Student: How does a binder grip a patch crowded with acidic side chains, with only a few hydrophobic and aromatic ones between them?

Tutor: It has to balance charge pairing, packing and hydrogen bonding, since burying a carboxylate without a partner is costly. Every structure and outcome here comes from computer prediction, with no experimental confirmation.

Student: The target is a porin family protein from an unclassified Mariprofundus: MKKILLMTTALLLTQANAAQAIEIEPYAGIGLGIFELEPGANKKTTIGGFGFVGANLHEYFATEFRVGTTGAEQREERTIVLSEEFQVNWFVSAFAKPKIEVADGFDLYALAGFSTVNASHTPANSLIKTTKSSTGFSYGLGGTYRYNDRFTIGMEWARFSTKADLATKNTSFSGLDVNGFTTTFAYNY

The starting binder is a nanobody: EVQLVESGGGLVQAGGSLGLSCSASGLILGFLRNGWYRQAPGKQREFVARILAIGTTVYADTVKGRFTISRDNAKNTVYLQMNSLKPEDTAVYYCSSELLYRQIYWGQGTLVTVSS

Predicted complex (target, then binder):
């Protein structure tokens, strides 16, 4: 009975797979751009980037993993006062990436997924640095252009909403938020 | 397993019309980029028309206004309607289907001859 069920299942899966030839297109690349760190009322802007790997699984769908970082804000040095500093040390993300070709070679895409952000906070007039990691929902929108068989360039906005409590706060939804505005470059294998 | 079969080629007088069709097995054309290319004797294969998965069409400048690409997803078939044919349209016409921009499947081709 189990062997018959397994062979029947394998036959059905074979028939379904034979109905459409599906190719997976792995890709890898980098993104560089401007990141807005929103730890509270004041926004802080820095340069950052990420590397990514992913796969186009379907004409309408890809998956992607990222590892990235942002630059630290420059602390203002004064005779007796140090300014508050926030830094994203690293982040990792996993995305579902629905996409659609809207013109020849041009795709629009969305991102939905989760990111873990490791961030640091140095309060004003303090040399004590607090570092925390937190995971939150992330989403974004972007567009890509494939200008030959192997290379893709794109532009993207993405938002990372995390629960990072970088000081003495309890964990909550009001953690550090980050907006990334990036240009991407990918190689398609 | 994957097969594209063109039909509808033949001899036609200049100024005439001819409809080509391309049936597929092993692919669902409605999810893919589909196209028509042609190759005249002694020349490289050149782009004629393309239809995107969302239905947007793209044409070579040499055929705009004269040729129309369409797709019937229920029949899993792509069509090329060729009007106002010229002798320079004489070529072997190939159907294509493109998966993820890199895997291109070709049909065997169908000859179109336009006499003056």
């Amino acid at each position: 009975m189990k062997k018959i069920l397994l062979m029947t299942t394998a036959l059905l899966l074979t028939q379904a797979n034979a109905a459409q030839a599906i190719e997976i297109e792995p890709y890898a690349g980098i993104g560089l751009g401007i990141f807005e760190l929103e730890p509270g009322a004041n926004k802080k802007t820095t340069i950052g980037g990420f590397g990514f790997v992913g796969a186009n699984l379907h004409e309408y769908f890809a998956t992607e993993f990222r590892v990235g970082t942002t630059g630290a804000e420059q602390r203002e040095e004064r005779t007796i006062v140090l300014s508050e500093e926030f830094q994203v040390n690293w982040f990792v993300s996993a995305f579902a990436k629905p996409k659609i070709e809207v013109a020849d070679g041009f795709d629009l895409y969305a991102l939905a997924g989760f990111s873990t952000v490791n961030a640091s906070h140095t309060p004003a007039n303090s040399l004590i640095k607090t570092t925390k990691s937190s995971t939150g929902f992330s989403y974004g929108l972007g567009g890509t252009y494939r200008y030959n068989d192997r290379f893709t360039i794109g532009m993207e906005w993405a938002r990372f909403s995390t629960k990072a409590d970088l000081a003495t706060k309890n964990t909550s939804f009001s953690g550090l938020d980050v907006n990334g505005f990036t240009t991407t470059f990918a190689y398609n294998y | 397993e994957v097969q594209l079969v063109e039909s509808g080629g033949g001899l036609v007088q200049a100024g005439g019309s001819l409809g080509l069709s391309c049936s597929a097995s092993g692919l669902i054309l409605g999810f893919l980029r589909n196209g028509w290319y042609r190759q005249a004797p002694g020349k490289q294969r050149e782009f004629v028309a393309r239809i995107l998965a969302i239905g947007t069409t793209v044409y070579a400048d040499t055929v705009k206004g004269r040729f129309t690409i369409s797709r019937d997803n229920a029949k899993n078939t792509v069509y090329l309607q060729m009007n106002s044919l010229k002798p320079e349209d004489t070529a072997v016409y190939y159907c294509s289907s493109e998966l993820l921009y890199r895997q291109i499947y070709w049909g065997q081709g169908t000859l179109v001859t336009v006499s003056s």

Numbering each chain sequentially, where do they meet?

Tutor: Along target strands and adjoining loops. The binder's CDR1 reaches target E59 and Y60, and its R33 forms salt bridges with target E101 and D104. CDR2 lies along target residues 101 to 104, while CDR3 meets E23 to E25, N56, H58 and R146.

Student: Compare L100→G + Y101→R, in CDR3, with the starting design. Which is predicted to bind more tightly?

Tutor: The variant, which becomes the incumbent. Binder L100 packs against target E23, I24, N56 and H58, whereas glycine keeps no steady contact. At binder 101, arginine gives up tyrosine's hydrogen bonds to target E101 and D107 and lies against E25 and the like-charged R146. These contacts don't explain the gain, and neither swap can take credit yet.

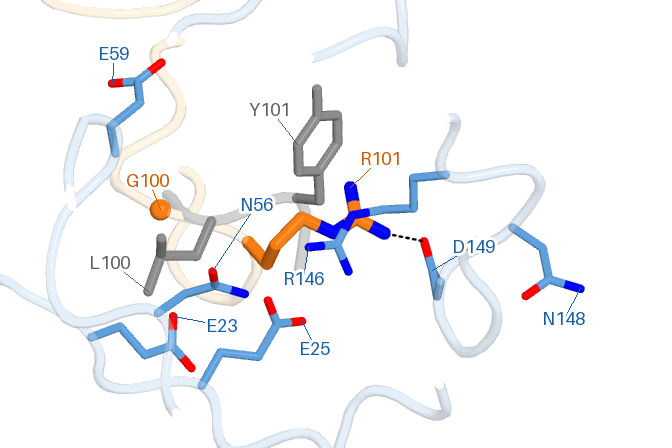
L100→G + Y101→R near target E25, E59 and R146, with old side chains gray, new ones orange and target residues blue. In every panel, a dashed line is a polar contact in that particular model; the discussion ignores those that don't recur across predictions.

Student: Suppose I say R33→D + T56→G, in CDR1 and CDR2, would impair predicted recognition. True?

Tutor: True, and severely: no reliable pose emerges. In the incumbent, binder R33 pairs with target E101 and D104, and T56 hydrogen-bonds to the backbone of target V102. Aspartate would face acids with another acid, a plausible cause, though the glycine may contribute.

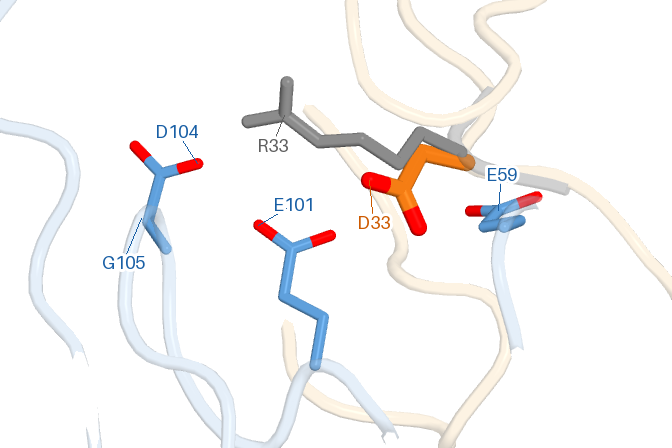
R33→D laid onto the earlier pose, near target E59, E101 and D104.

Student: Would ordering R101→E be expected to give me a better binder?

Tutor: No, a worse one. Glutamate replaces the like-charge encounter with target R146 by a salt bridge, but sits near target D149, and binder T56 loses its hydrogen bond. With both charges nearby on the target, either sign probably meets some repulsion.

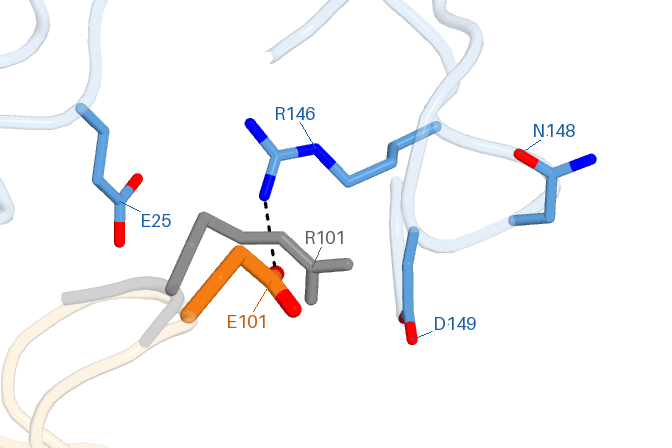
R101→E near target E25, R146 and D149.

Student: Between R101→Y and the incumbent, which has the tighter modelled binding?

Tutor: The variant, so it takes over. The pose shifts, and the restored tyrosine packs against target G105, R146, N148 and D149, where a neutral ring presumably avoids repulsion. Binder F31 gains a backbone hydrogen bond with target E59. Only L100→G now separates this design from the start, so that swap helps on its own.

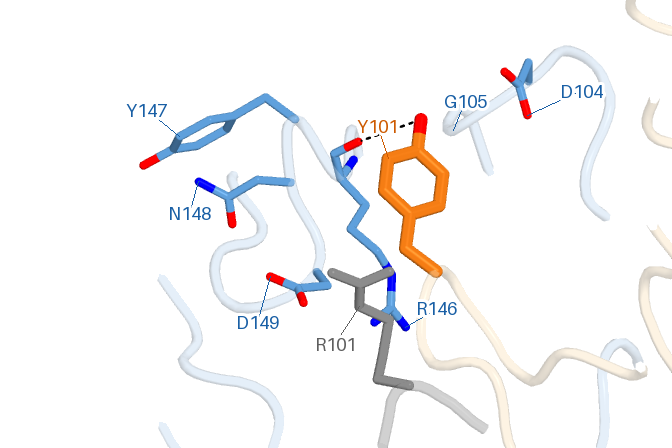
R101→Y near target G105, R146, N148 and D149, with the old binder laid onto the new pose.

Student: L99→G, in CDR3, would harm recognition in the predictions. Is that so?

Tutor: Yes, greatly. In the incumbent, binder L99 nestles against target I24, E25, N56, H58 and E59. Glycine holds none of them, the binder moves, and its F31 loses the backbone bond to E59. The leucine looks like an anchor.

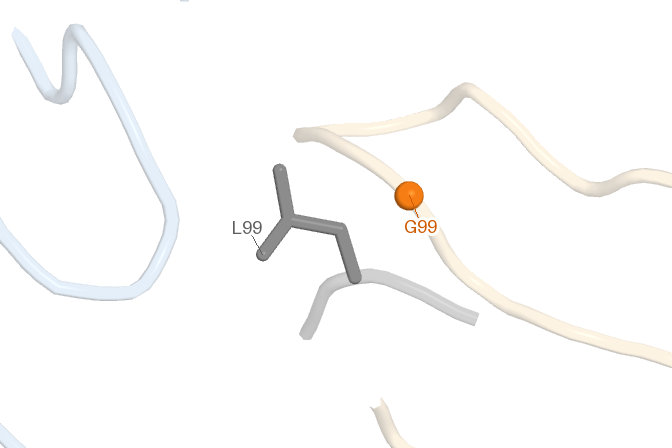
L99→G with the old binder laid onto the new pose and no target residue near enough to draw.

Student: Should I expect a better binder from L99→A?

Tutor: No, a far worse one. Alanine only grazes target E59, and the pose shifts much as with glycine. A methyl group seems too short to replace leucine's packing.

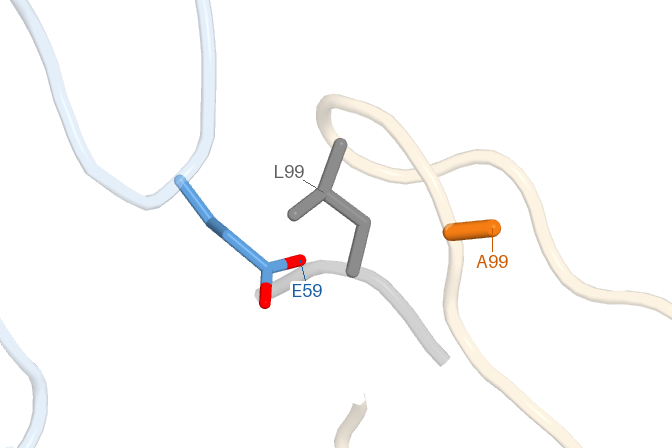
L99→A near target E59, with the old binder laid onto the new pose.

Student: Which is predicted to hold the target more tightly, R33→Y or the incumbent?

Tutor: The incumbent, by a wide margin. Binder R33 packs against target E59 and E101 and forms salt bridges with E101 and D104, while the tyrosine variant finds no dependable pose. This swap comes alone, so it suggests that the acidic cluster needs arginine's charge or flexible reach.

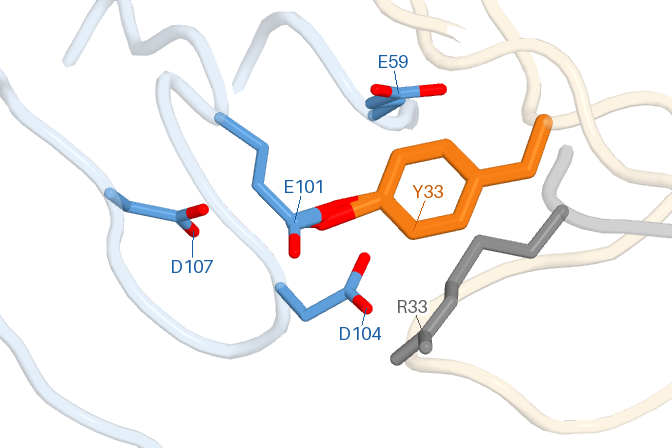
R33→Y near target E59, E101 and D104.

Student: True or false: L99→V + Y105→W, both in CDR3, would impair modelled recognition?

Tutor: True. The pose shifts, and valine meets target I22 instead of leucine's partners. Binder Y105 packs on and hydrogen-bonds to target E23, but tryptophan makes no lasting contact. Either loss could be responsible.

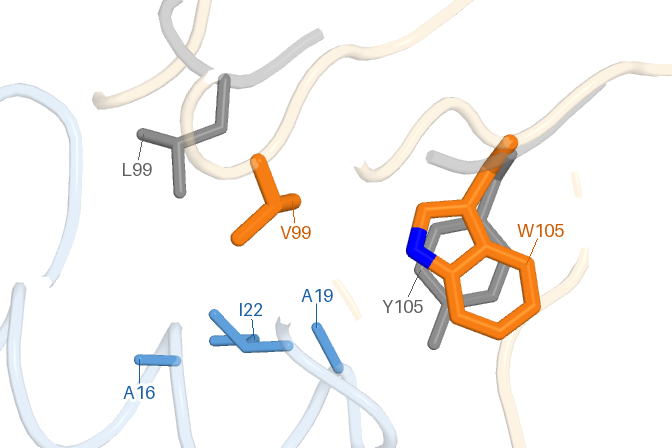
L99→V + Y105→W near target A16, A19 and I22, with the old binder laid onto the new pose.

Student: Would L99→F buy me a better predicted binder?

Tutor: No, a worse one. Phenylalanine spreads along target I22 to E25 and N56 to H58, but loses leucine's contact with E59. Binder F31 and A53 also lose backbone hydrogen bonds to target E59 and Y60. The larger ring may gain its packing at the expense of neighbouring loops.

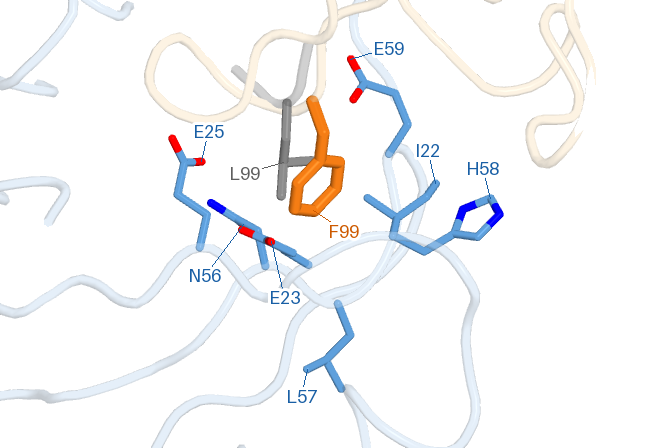
L99→F near target I22, E23, E25, N56 and H58.

Student: Compare L99→H with the incumbent. Which should bind more tightly, as computed?

Tutor: The incumbent. In a shifted pose, histidine leaves leucine's site for target E23, and binder F31 loses its hold on target H58 and E59. A new salt bridge from binder R102 to target E25 evidently doesn't compensate. A polar ring seems a poor substitute here.

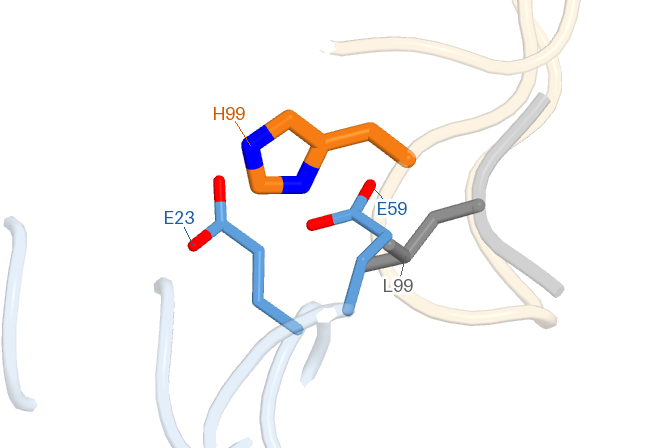
L99→H near target E23 and E59, with the old binder laid onto the new pose.

Student: My claim is that R102→K, in CDR3, would impair predicted recognition. True?

Tutor: True, and by a lot. Binder R102 hydrogen-bonds to the backbone of target I24 and packs against E25. Lysine instead bonds to the backbone of target Y189, near the like-charged R150. The charge is unchanged, so arginine's flat, multi-donor tip probably matters.

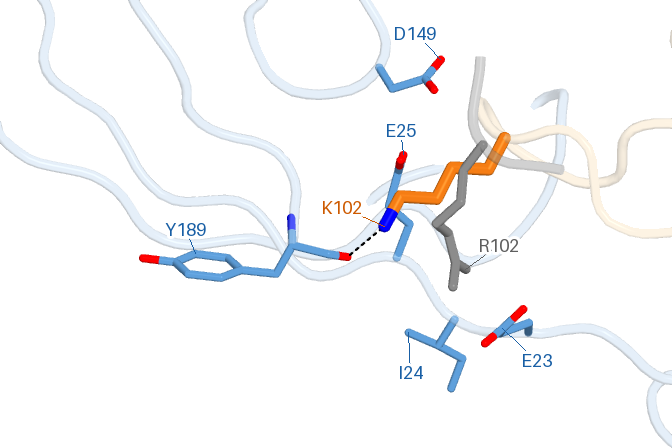
R102→K near target I24, E25 and Y189.

Student: Would ordering L52→R + Y101→S, in CDR2 and CDR3, be expected to improve my binder?

Tutor: No, it is predicted to be worse. At binder 52, leucine's packing on target E101 and A103 gives way to salt bridges with E59 and E101. Serine hydrogen-bonds to target E25 and D149 but loses most of tyrosine's packing, and the pose shifts. The swaps can't be separated, but extra salt bridges clearly guarantee nothing.

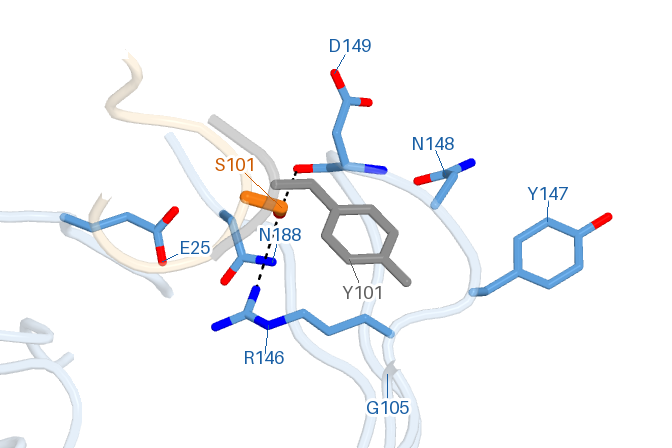
Y101→S near target E25, R146 and D149.

Student: G100→W or the incumbent: which binds more tightly in the model?

Tutor: The incumbent, by far, as the variant has no convincing pose. Binder G100 hydrogen-bonds to target E59 through its backbone. Since glycine also beats leucine here, I infer that bulk hinders the loop from settling against the target.

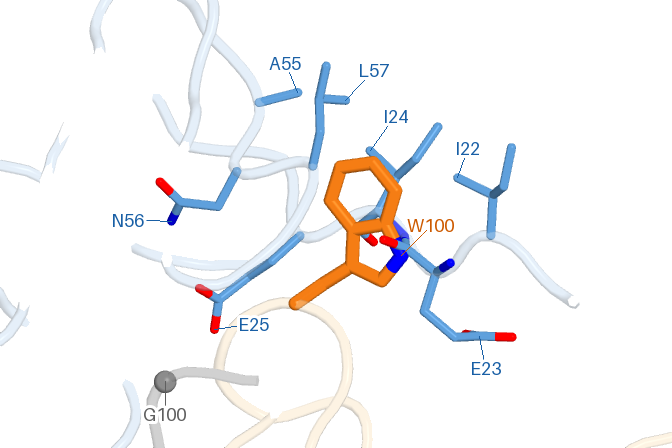
G100→W laid onto the earlier pose, near target E23, I24, E25 and N56.

Student: Is it true that A53→H + L99→H, in CDR2 and CDR3, would impair computed recognition?

Tutor: Yes, heavily. Binder H53 still lies against target E59 and Y60 but lacks alanine's backbone hydrogen bond to Y60. Binder H99 only brushes E59 in the shifted pose. The drop exceeds that for L99→H alone, suggesting that A53→H adds its own cost.

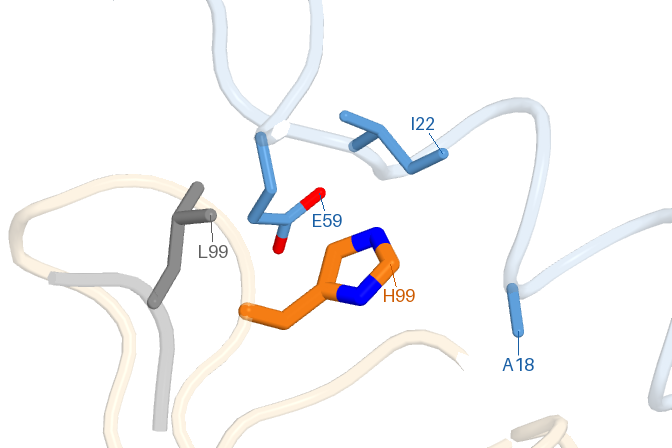
L99→H near target A18, I22 and E59, with the old binder laid onto the new pose.

Student: Would I54→T, in CDR2, give me a better predicted binder?

Tutor: Yes, and it becomes the incumbent. Isoleucine packs against target I100, while threonine touches both I100 and Y60. The smaller branched side chain may fit between them more easily, though a few contacts elsewhere disappear, so the explanation is tentative.

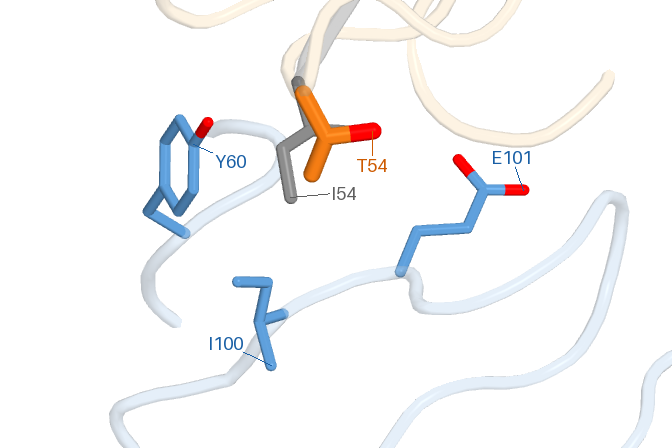
I54→T near target Y60, I100 and E101.

Student: Which design comes out best overall?

Tutor: The one carrying I54→T + L100→G, predicted to be far better than the start, with a moderately confident interface: EVQLVESGGGLVQAGGSLGLSCSASGLILGFLRNGWYRQAPGKQREFVARILATGTTVYADTVKGRFTISRDNAKNTVYLQMNSLKPEDTAVYYCSSELGYRQIYWGQGTLVTVSS

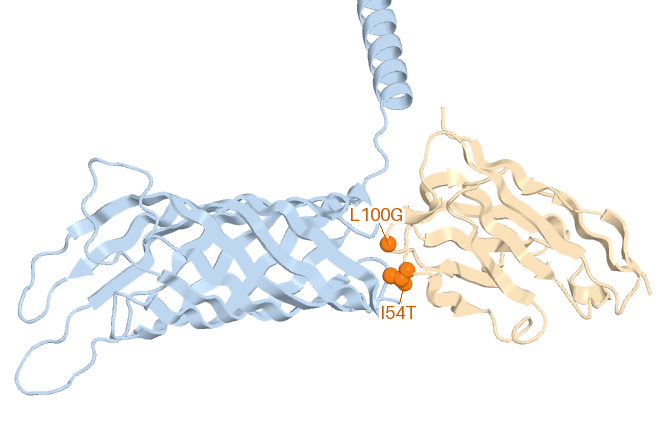
The final complex, with the target pale blue, the binder pale orange and side chains that differ from the start as orange spheres.

Student: So what does this target want from a binder?

Tutor: The predictions favor two well-placed binder arginines: R33 against target E101 and D104, and R102 at target E23 and the I24 backbone. They favor a medium aliphatic side chain, leucine, at binder 99 against target I24, E25, N56, H58 and E59, followed by glycine at 100. Binder 101 does best with a neutral aromatic, tyrosine, across target R146, N148 and D149. Near target Y60 they favor small residues, binder A53 and T54, and the backbone hydrogen bonds from binder F31, A53 and G100 to target E59 and Y60 look worth preserving.

They argue against replacing either arginine, even with lysine at 102, against shrinking 99 or giving it a ring, and against bulk at 100 or charge at 101. Acidic as the site is, added charge pairs don't appear to make up for a poorer fit.